Side-chain chemistry of a minibinder for molybdopterin synthase

A binder at this site on the molybdopterin synthase catalytic subunit from Acidobacteriota faces a mixed surface, where aromatic and aliphatic side chains lie among amides and charges of both signs. It has to cover nonpolar atoms without leaving polar groups cut off from water and unpaired.

Target sequence: MIPSVAVVEGPLDAAALRDAVRDPRAGAVVVFEGCARDHHEGRTVSELAYEAYGPMAEAQLAQLREEALAQFGLWACLINHRVGVVPLMEAAVVVVTAASHRREAFEAAAWIMDRIKERVPIWKRERYPDAVDTWVEGEQRHV

Starting minibinder, 79 residues: NENELTEEEIEEVFEELLEELPPDAKRLSKEEIRKIYKRVVKRYYSEGNAGKSKSEQKENLLYIAIQQIMRVVNGPPNY

Folding the sequences together gives this model.
Amino acid sequence: MIPSVAVVEGPLDAAALRDAVRDPRAGAVVVFEGCARDHHEGRTVSELAYEAYGPMAEAQLAQLREEALAQFGLWACLINHRVGVVPLMEAAVVVVTAASHRREAFEAAAWIMDRIKERVPIWKRERYPDAVDTWVEGEQRHV
Amino acid sequence: NENELTEEEIEEVFEELLEELPPDAKRLSKEEIRKIYKRVVKRYYSEGNAGKSKSEQKENLLYIAIQQIMRVVNGPPNY
């Protein structure tokens, strides 16, 4: 059985997640992928990774899923988040929602992503080639 | 109330926090980490969490503190 929520270290399989929610009652399926970008503020990003406080991250994702199922009347909802180094253009998170109609499916996916950023103990780690990512004996502060 | 963590228990969680934090947290001093942790503890109890078991309170404080500290250090997820 494909787990309804997961925090995993390997690549996410959006196609498998999409196939897992096939339902004749679903007039709409939304697949959202949050992907790693090469965005930087005048600097080359040498590494992008996601870290999580594992068991609590999964528990919070499960709670969000249950809330979304109820609030939006979904037929299915899957939330998988990747941790570790995420290559550019690969998904760090995949959310799949299935509903009778498109509004509920879109709104649920957006709502879930907002709640992940708000409640779930997942954070990114960016590495740069310069010394910004190292502690300089009490002088360097990151605000 | 009687079920809130004692000062000793809160300090025990802080020591565990220091052990659990990812290496990037060293961008902050121990003093800065403690300031964030104290704010987390104050907010946690202002939100009515004293009714939870002590084991649950400790786990919650730990994960919330890690989340808040790492968001200061590395920023929230950006997707």
């Amino acid at each position: 059985m494909i787990p309804s929520v997961a925090v995993v270290e390997g690549p996410l399989d959006a196609a498998a997640l999409r196939d897992a929610v096939r339902d004749p009652r679903a007039g709409a399926v939304v697949v959202f992928e949050g992907c790693a970008r090469d965005h930087h503020e005048g600097r080359t990003v040498s590494e992008l990774a996601y870290e999580a406080y594992g068991p609590m991250a999964e528990a919070q994702l499960a709670q969000l899923r249950e809330e979304a199922l109820a609030q939006f009347g979904l037929w299915a909802c899957l939330i998988n988040h990747r941790v570790g180094v995420v290559p550019l253009m690969e998904a760090a998170v995949v959310v799949v929602t299935a509903a009778s109609h498109r509004r509920e499916a879109f709104e649920a996916a957006a709502w879930i992503m907002d709640r992940i950023k708000e409640r779930v103990p997942i954070w990114k780690r960016e590495r740069y080639p310069d010394a910004v990512d190292t502690w300089v004996e009490g002088e360097q502060r990151h605000v | 109330n009687e079920n809130e963590l004692t000062e000793e228990e809160i300090e025990e969680v802080f020591e565990e926090l220091l052990e659990e934090l990812p290496p990037d947290a060293k961008r902050l001093s121990k003093e800065e980490i403690r300031k964030i942790y104290k704010r987390v503890v104050k907010r946690y109890y202002s939100e009515g969490n004293a009714g939870k078991s002590k084991s649950e309170q400790k786990e919650n404080l730990l994960y919330i503190a890690i989340q808040q500290i790492m968001r200061v250090v590395n920023g929230p997820p950006n997707y």

All structures and outcomes here are computed predictions, plausible but untested by experiment. Each candidate is made from, and compared with, the best design so far, called the reference.

1. The mutations under evaluation are L28H, in a binder loop, and L62F, in helix 4, and the candidate is predicted to bind about as tightly as the starting design. Neither design has a dependable placement on the target, so contacts cannot explain the result. The start remains the reference.

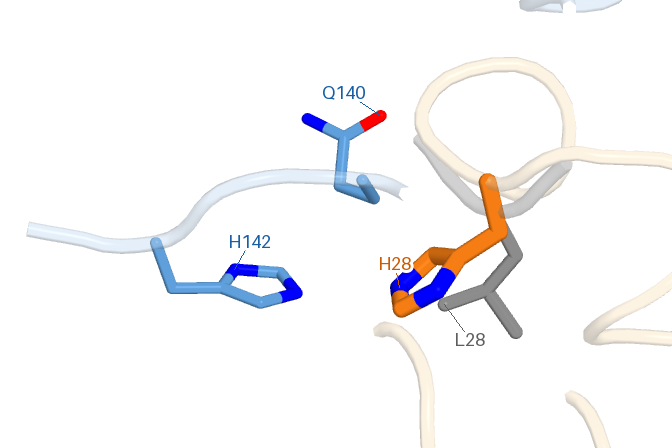
L28H near target Gln140 and His142, with the old binder laid onto the new pose, the old side chain gray, the new one orange and target residues blue. These views use one predicted model apiece and draw its polar contacts as dashes; the text follows the consensus of the predictions, so the two can differ.

2. The candidate carries R71N in helix 4 and P77L in the C-terminal loop. Predicted outcome: essentially no change in affinity. Binder Leu77 lies against target Tyr50, Lys117, Trp123 and Lys124, while binder Asn71 only grazes Lys117. The reference offers no reliable contacts for comparison, and neither mutation is kept.

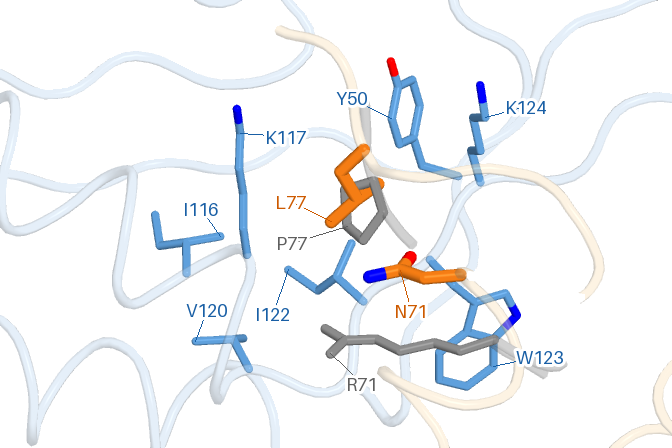
P77L and R71N, with target residues including Tyr50, Lys117, Trp123 and Lys124.

3. For this binder, I64R in helix 4 is predicted to be binding-neutral. A branched hydrocarbon gives way to a long, positive side chain, but the binder's placement is uncertain before and after, so no partner can be assigned to either. The reference stands.

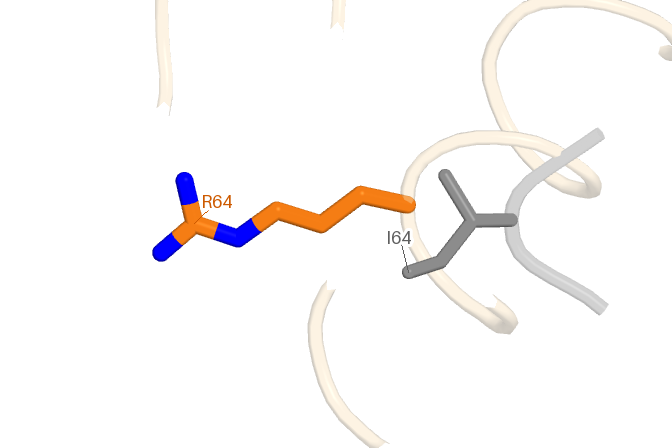
I64R, with no target residue near enough to draw.

4. When K26G in helix 2 and Y63A in helix 4 are applied, predicted binding strengthens greatly. The binder now has a defined pose, with its Ala63 nestled against target Met56, Gln60 and Pro121, while its Gly26 makes no lasting contact. A methyl group plausibly lets the helix approach where a tyrosine ring would obstruct it, although neither mutation is tested alone. Both enter the new reference.

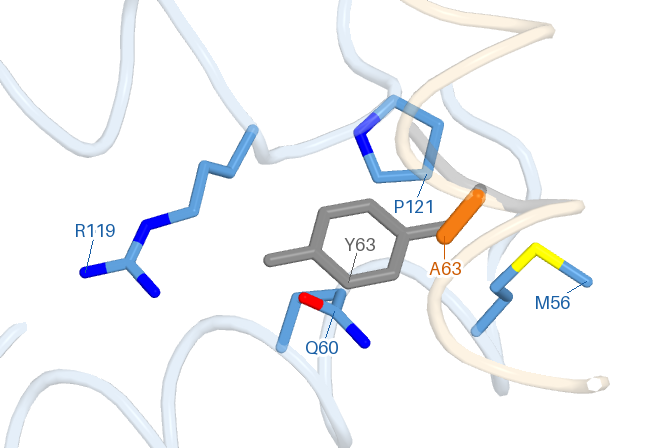
Y63A beside target Met56, Gln60, Arg119 and Pro121, with the old binder laid onto the new pose.

5. It is E56R, in helix 4, that is evaluated, and the result is a tighter predicted binder than the reference. Glutamate only brushes target Gln63, whereas arginine rests against it, perhaps through its longer reach. Binder Ile66 and Asn78 gain packing on target Met56 and Lys124 respectively, though binder Gln67 loses a hydrogen bond to the backbone of target Ile122. E56R is carried forward.

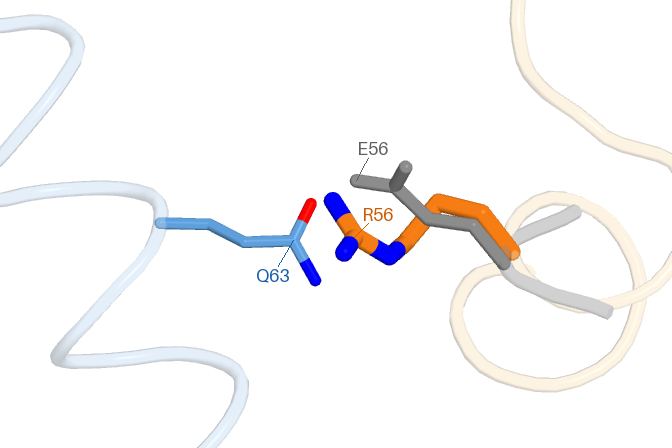
E56R beside target Gln63.

6. The mutation is Y79F, at the binder's C-terminus. Predicted outcome: loss of affinity. Tyrosine sits among target Gly34, Tyr50, Ala92, Val93, Met113 and Lys117, and hydrogen-bonds to target His81. Phenylalanine keeps most of that packing and adds a backbone hydrogen bond to Lys117, but loses His81. The backbone of binder Asn78 also releases target Tyr50. The hydroxyl appears to matter, and tyrosine stays.

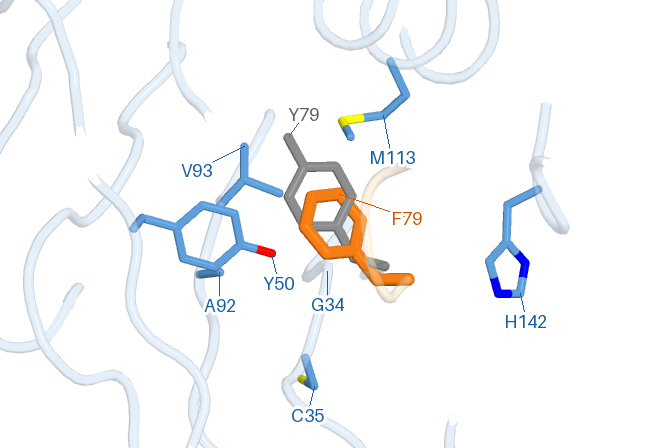
Y79F among target residues including Gly34, Tyr50, Ala92, Val93 and Met113.

7. For this binder, I64R in helix 4 is expected to help binding. Both side chains lean on target Arg119, and arginine brings a like charge close to it. Binder Glu20 and Asn78 also lose packing on target Tyr53 and Lys124 respectively, so the contacts do not explain the gain. The mutation, neutral in candidate 3 where the pose is undefined, joins the reference.

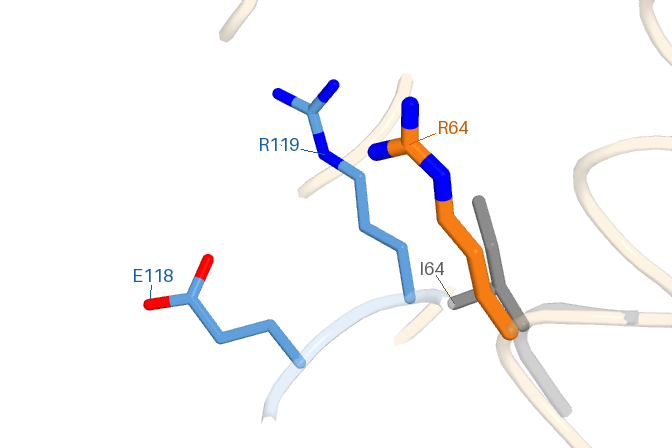
I64R beside target Glu118 and Arg119.

8. When Y79F is applied to this reference, binding is expected to weaken. The terminal ring again stays in its pocket but loses the hydrogen bond to target His81. Binder Asn74 and Asn78 give up hydrogen bonds to target Lys124, and Asn78 also to target Tyr50. The repeat suggests that the hydroxyl helps position the whole tail. The mutation is dropped.

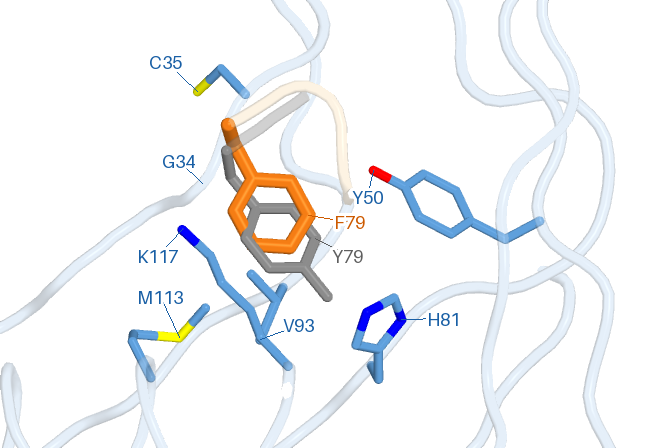
Y79F with target residues including Tyr50, His81, Met113 and Lys117.

9. Under evaluation is E20A, in helix 1, and the candidate is modelled as binding about as tightly as the reference. This binder position hydrogen-bonds to target Tyr53 through its backbone, which alanine does too, so the carboxylate appears dispensable. The reference is unchanged.

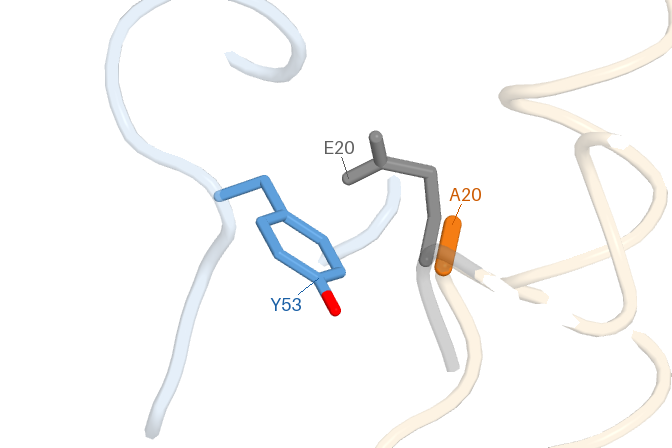
E20A beside target Tyr53.

10. The candidate carries E59D in helix 4. Predicted outcome: about the same affinity. Glutamate skims target Ala59, Gln60 and Gln63, while the shorter aspartate settles against target Met56. Binder Leu62 and Ile66 lose their packing on Met56, and binder Leu62 and Glu20 gain packing on target Tyr53. Contacts seem to be traded evenly, and the mutation is not kept.

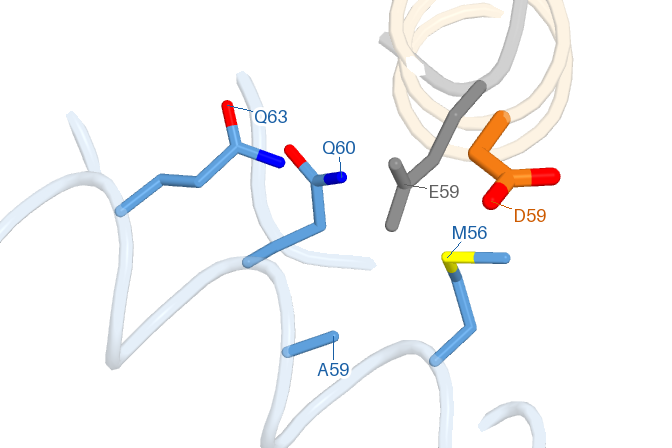
E59D with target Met56, Ala59, Gln60 and Gln63.

11. For this binder, R56Y with R64E, both in helix 4, is predicted to hinder binding severely. Binder Tyr56 keeps arginine's packing on target Gln63 and adds hydrogen bonds to it and to target Glu67. Binder Glu64 still touches target Arg119, but now puts negative charge near target Glu118. That repulsion may outweigh the added bonds, though the two mutations' effects cannot be separated. Both arginines stay.

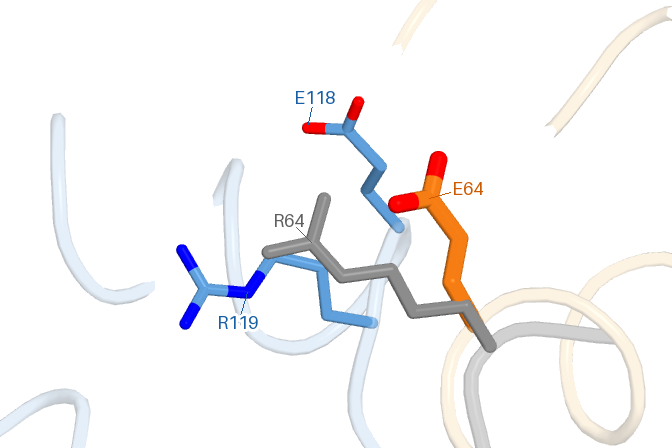
R64E beside target Glu118 and Arg119.

12. When E20A in helix 1 and P77L in the C-terminal loop are applied, binding is predicted to strengthen. Proline meets only target Lys117, while leucine also reaches target Tyr50, Ile122 and Trp123. Binder residues 20 and 78 lose backbone hydrogen bonds to target Tyr53 and Tyr50 respectively. Since E20A alone is neutral on this same reference, leucine's broader nonpolar contact is the likely cause. Its lack of benefit alongside R71N in candidate 2 suggests that context matters. Both mutations are carried forward.

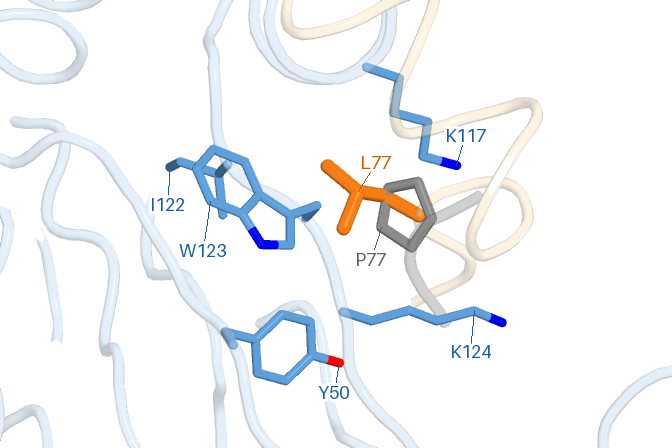
P77L with target Tyr50, Lys117, Ile122, Trp123 and Lys124.

13. It is I66F with M70R, both in helix 4, that is evaluated, and the result is a far looser predicted binder. Phenylalanine retains isoleucine's contact with target Met56 and Pro121 but exchanges target Trp123 for Tyr53. Arginine, like methionine, lies on Trp123, and the salt bridge from binder Glu47 to target Arg119 disappears. Added bulk, added charge or both may suit this nonpolar patch poorly. Neither mutation is kept.

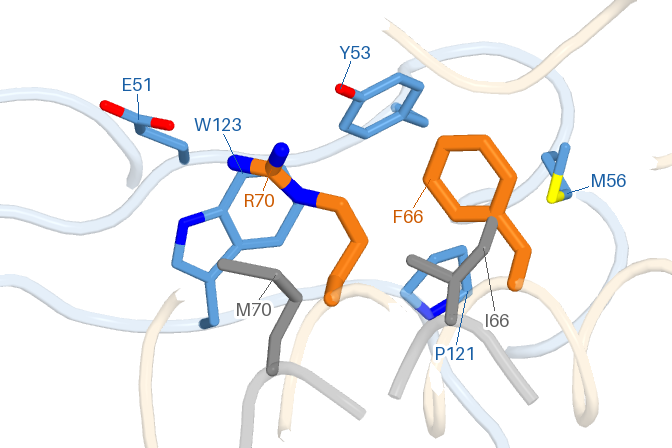
I66F and M70R with target Glu51, Tyr53, Met56, Pro121 and Trp123.

14. The mutations are P22Q and L77F, both in binder loops. Predicted outcome: a large loss of affinity. Binder Pro22 rests on target Trp123, whereas glutamine finds no stable partner. Phenylalanine touches target Trp123 and Lys124 but forfeits leucine's contacts with Tyr50, Lys117 and Ile122. Hydrogen bonding to target Lys124 moves from binder Asn74 and Pro76 to Asn78. Lost packing at either position could be responsible, and the reference stands.

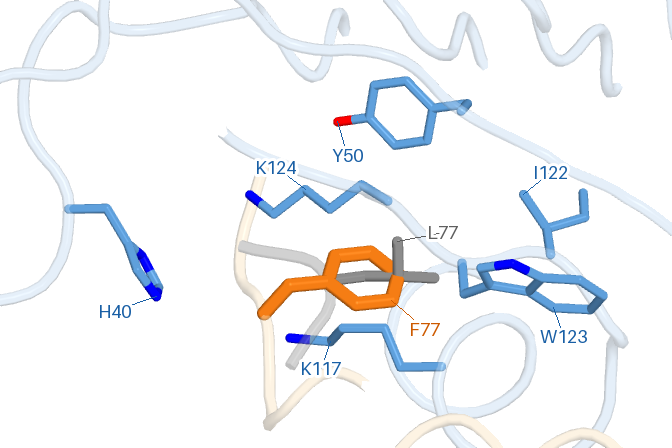
L77F with target His40, Tyr50, Lys117, Ile122, Trp123 and Lys124.

15. For this binder, A20L in helix 1 with Y79S at the C-terminus is expected to hinder binding. Binder Leu20 makes a backbone hydrogen bond to target Tyr53 that alanine lacks here, but serine holds none of tyrosine's pocket contacts. The pose shifts, bringing binder Asp24 and Glu47 near target Glu51 and Glu118 respectively and breaking hydrogen bonds to target Lys124. The vacated pocket is a plausible cause, though not isolated. Both mutations are dropped.

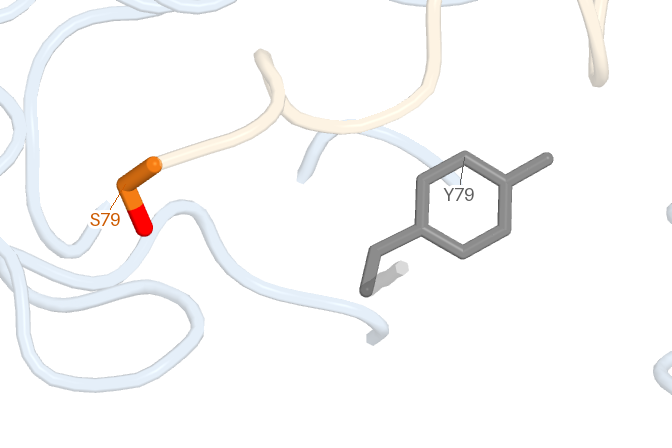
Y79S, with the old binder laid onto the new pose and no target residue near enough to draw.

16. When D24V is applied in helix 2, modelled binding weakens. Aspartate forms a salt bridge with target Arg125, while the uncharged valine makes no persistent contact. Binder Pro76 also loses its backbone hydrogen bond to target Lys124, suggesting that the charge pair helps hold the binder along this strand. Aspartate stays.

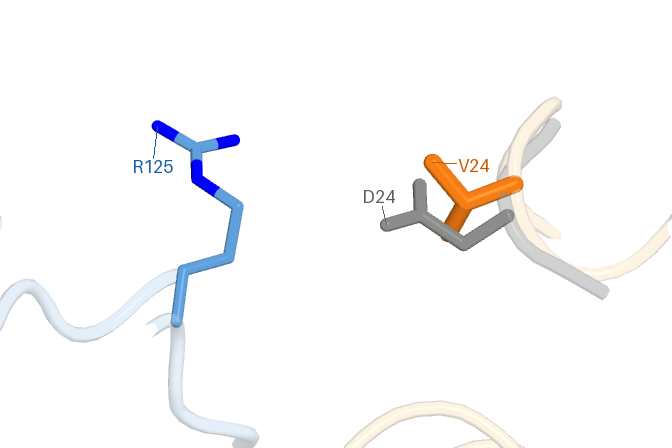
D24V beside target Arg125.

17. The mutation evaluated is R43K, in helix 3, and predicted binding is about as tight as that of the reference. Lysine keeps the positive charge but not arginine's salt bridge with target Glu118. This pairing apparently contributes little, perhaps because water satisfies the charges nearly as well. The reference is retained.

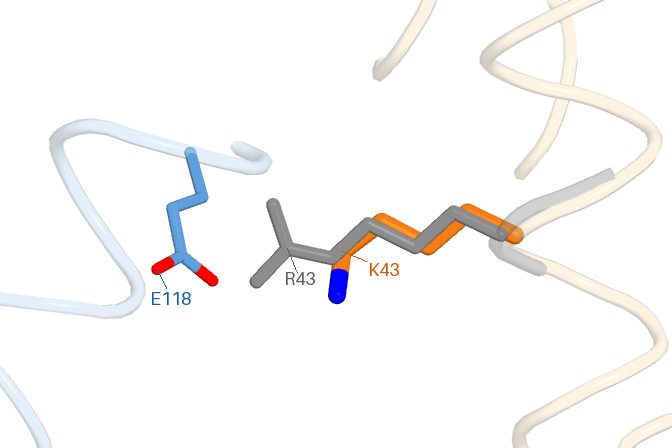
R43K beside target Glu118.

18. The candidate carries R64W in helix 4 and N78D in the C-terminal loop. Predicted outcome: no appreciable change in affinity. Tryptophan keeps the packing on target Arg119, removes the like charge and hydrogen-bonds to target Gln60. Where asparagine scarcely reaches target Arg37 and His40, aspartate forms a salt bridge with the former and a hydrogen bond with the latter. Binder Arg43 loses its bridge to target Glu118. The contacts do not show why these additions bring no net gain, and neither mutation is kept.

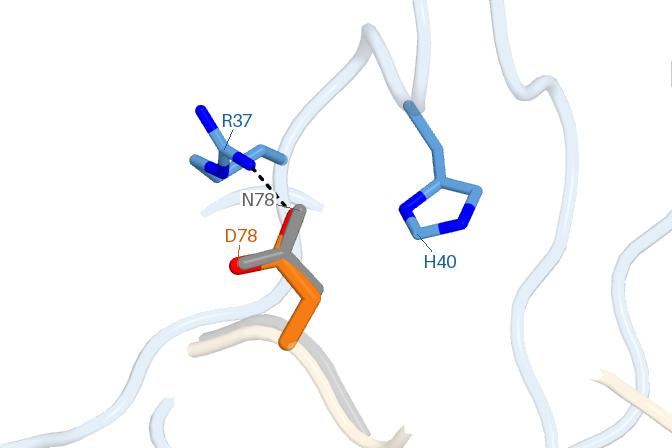
N78D beside target Arg37 and His40.

The best design overall is candidate 12, which carries E20A, K26G, E56R, Y63A, I64R and P77L. It is predicted to bind far better than the start, with a confidently modelled interface.

Final sequence: NENELTEEEIEEVFEELLEALPPDAGRLSKEEIRKIYKRVVKRYYSEGNAGKSKSRQKENLLARAIQQIMRVVNGPLNY

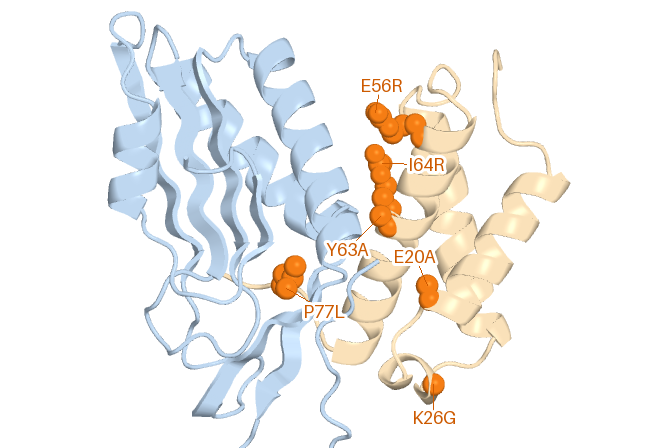
The whole final complex, with the target pale blue, the binder pale orange and side chains that differ from the start as orange spheres.

The predictions favor a binder that lays helix 4 against the target and anchors its C-terminal loop. Along the helix, they favor a small Ala63 facing target Met56, Gln60 and Pro121, tested only together with binder Gly26. The binder's nonpolar Ile66, Met70 and nearby Pro22 cover target Trp123. Arginine is preferred to the starting residues at binder positions 56 and 64, although tryptophan at 64 is tolerated alongside N78D.

In the tail, the predictions favor leucine at 77, against target Tyr50, Ile122 and Trp123, and tyrosine at 79, whose ring fills a pocket while its hydroxyl meets target His81. They also favor an acidic residue at binder position 24, opposite target Arg125. Binder positions 20, 43 and 59 tolerate the modest substitutions tried singly. The changes to avoid are removing the hydroxyl at 79 or the carboxylate at 24, the pair A20L with Y79S, and above all R56Y with R64E, I66F with M70R, and P22Q with L77F.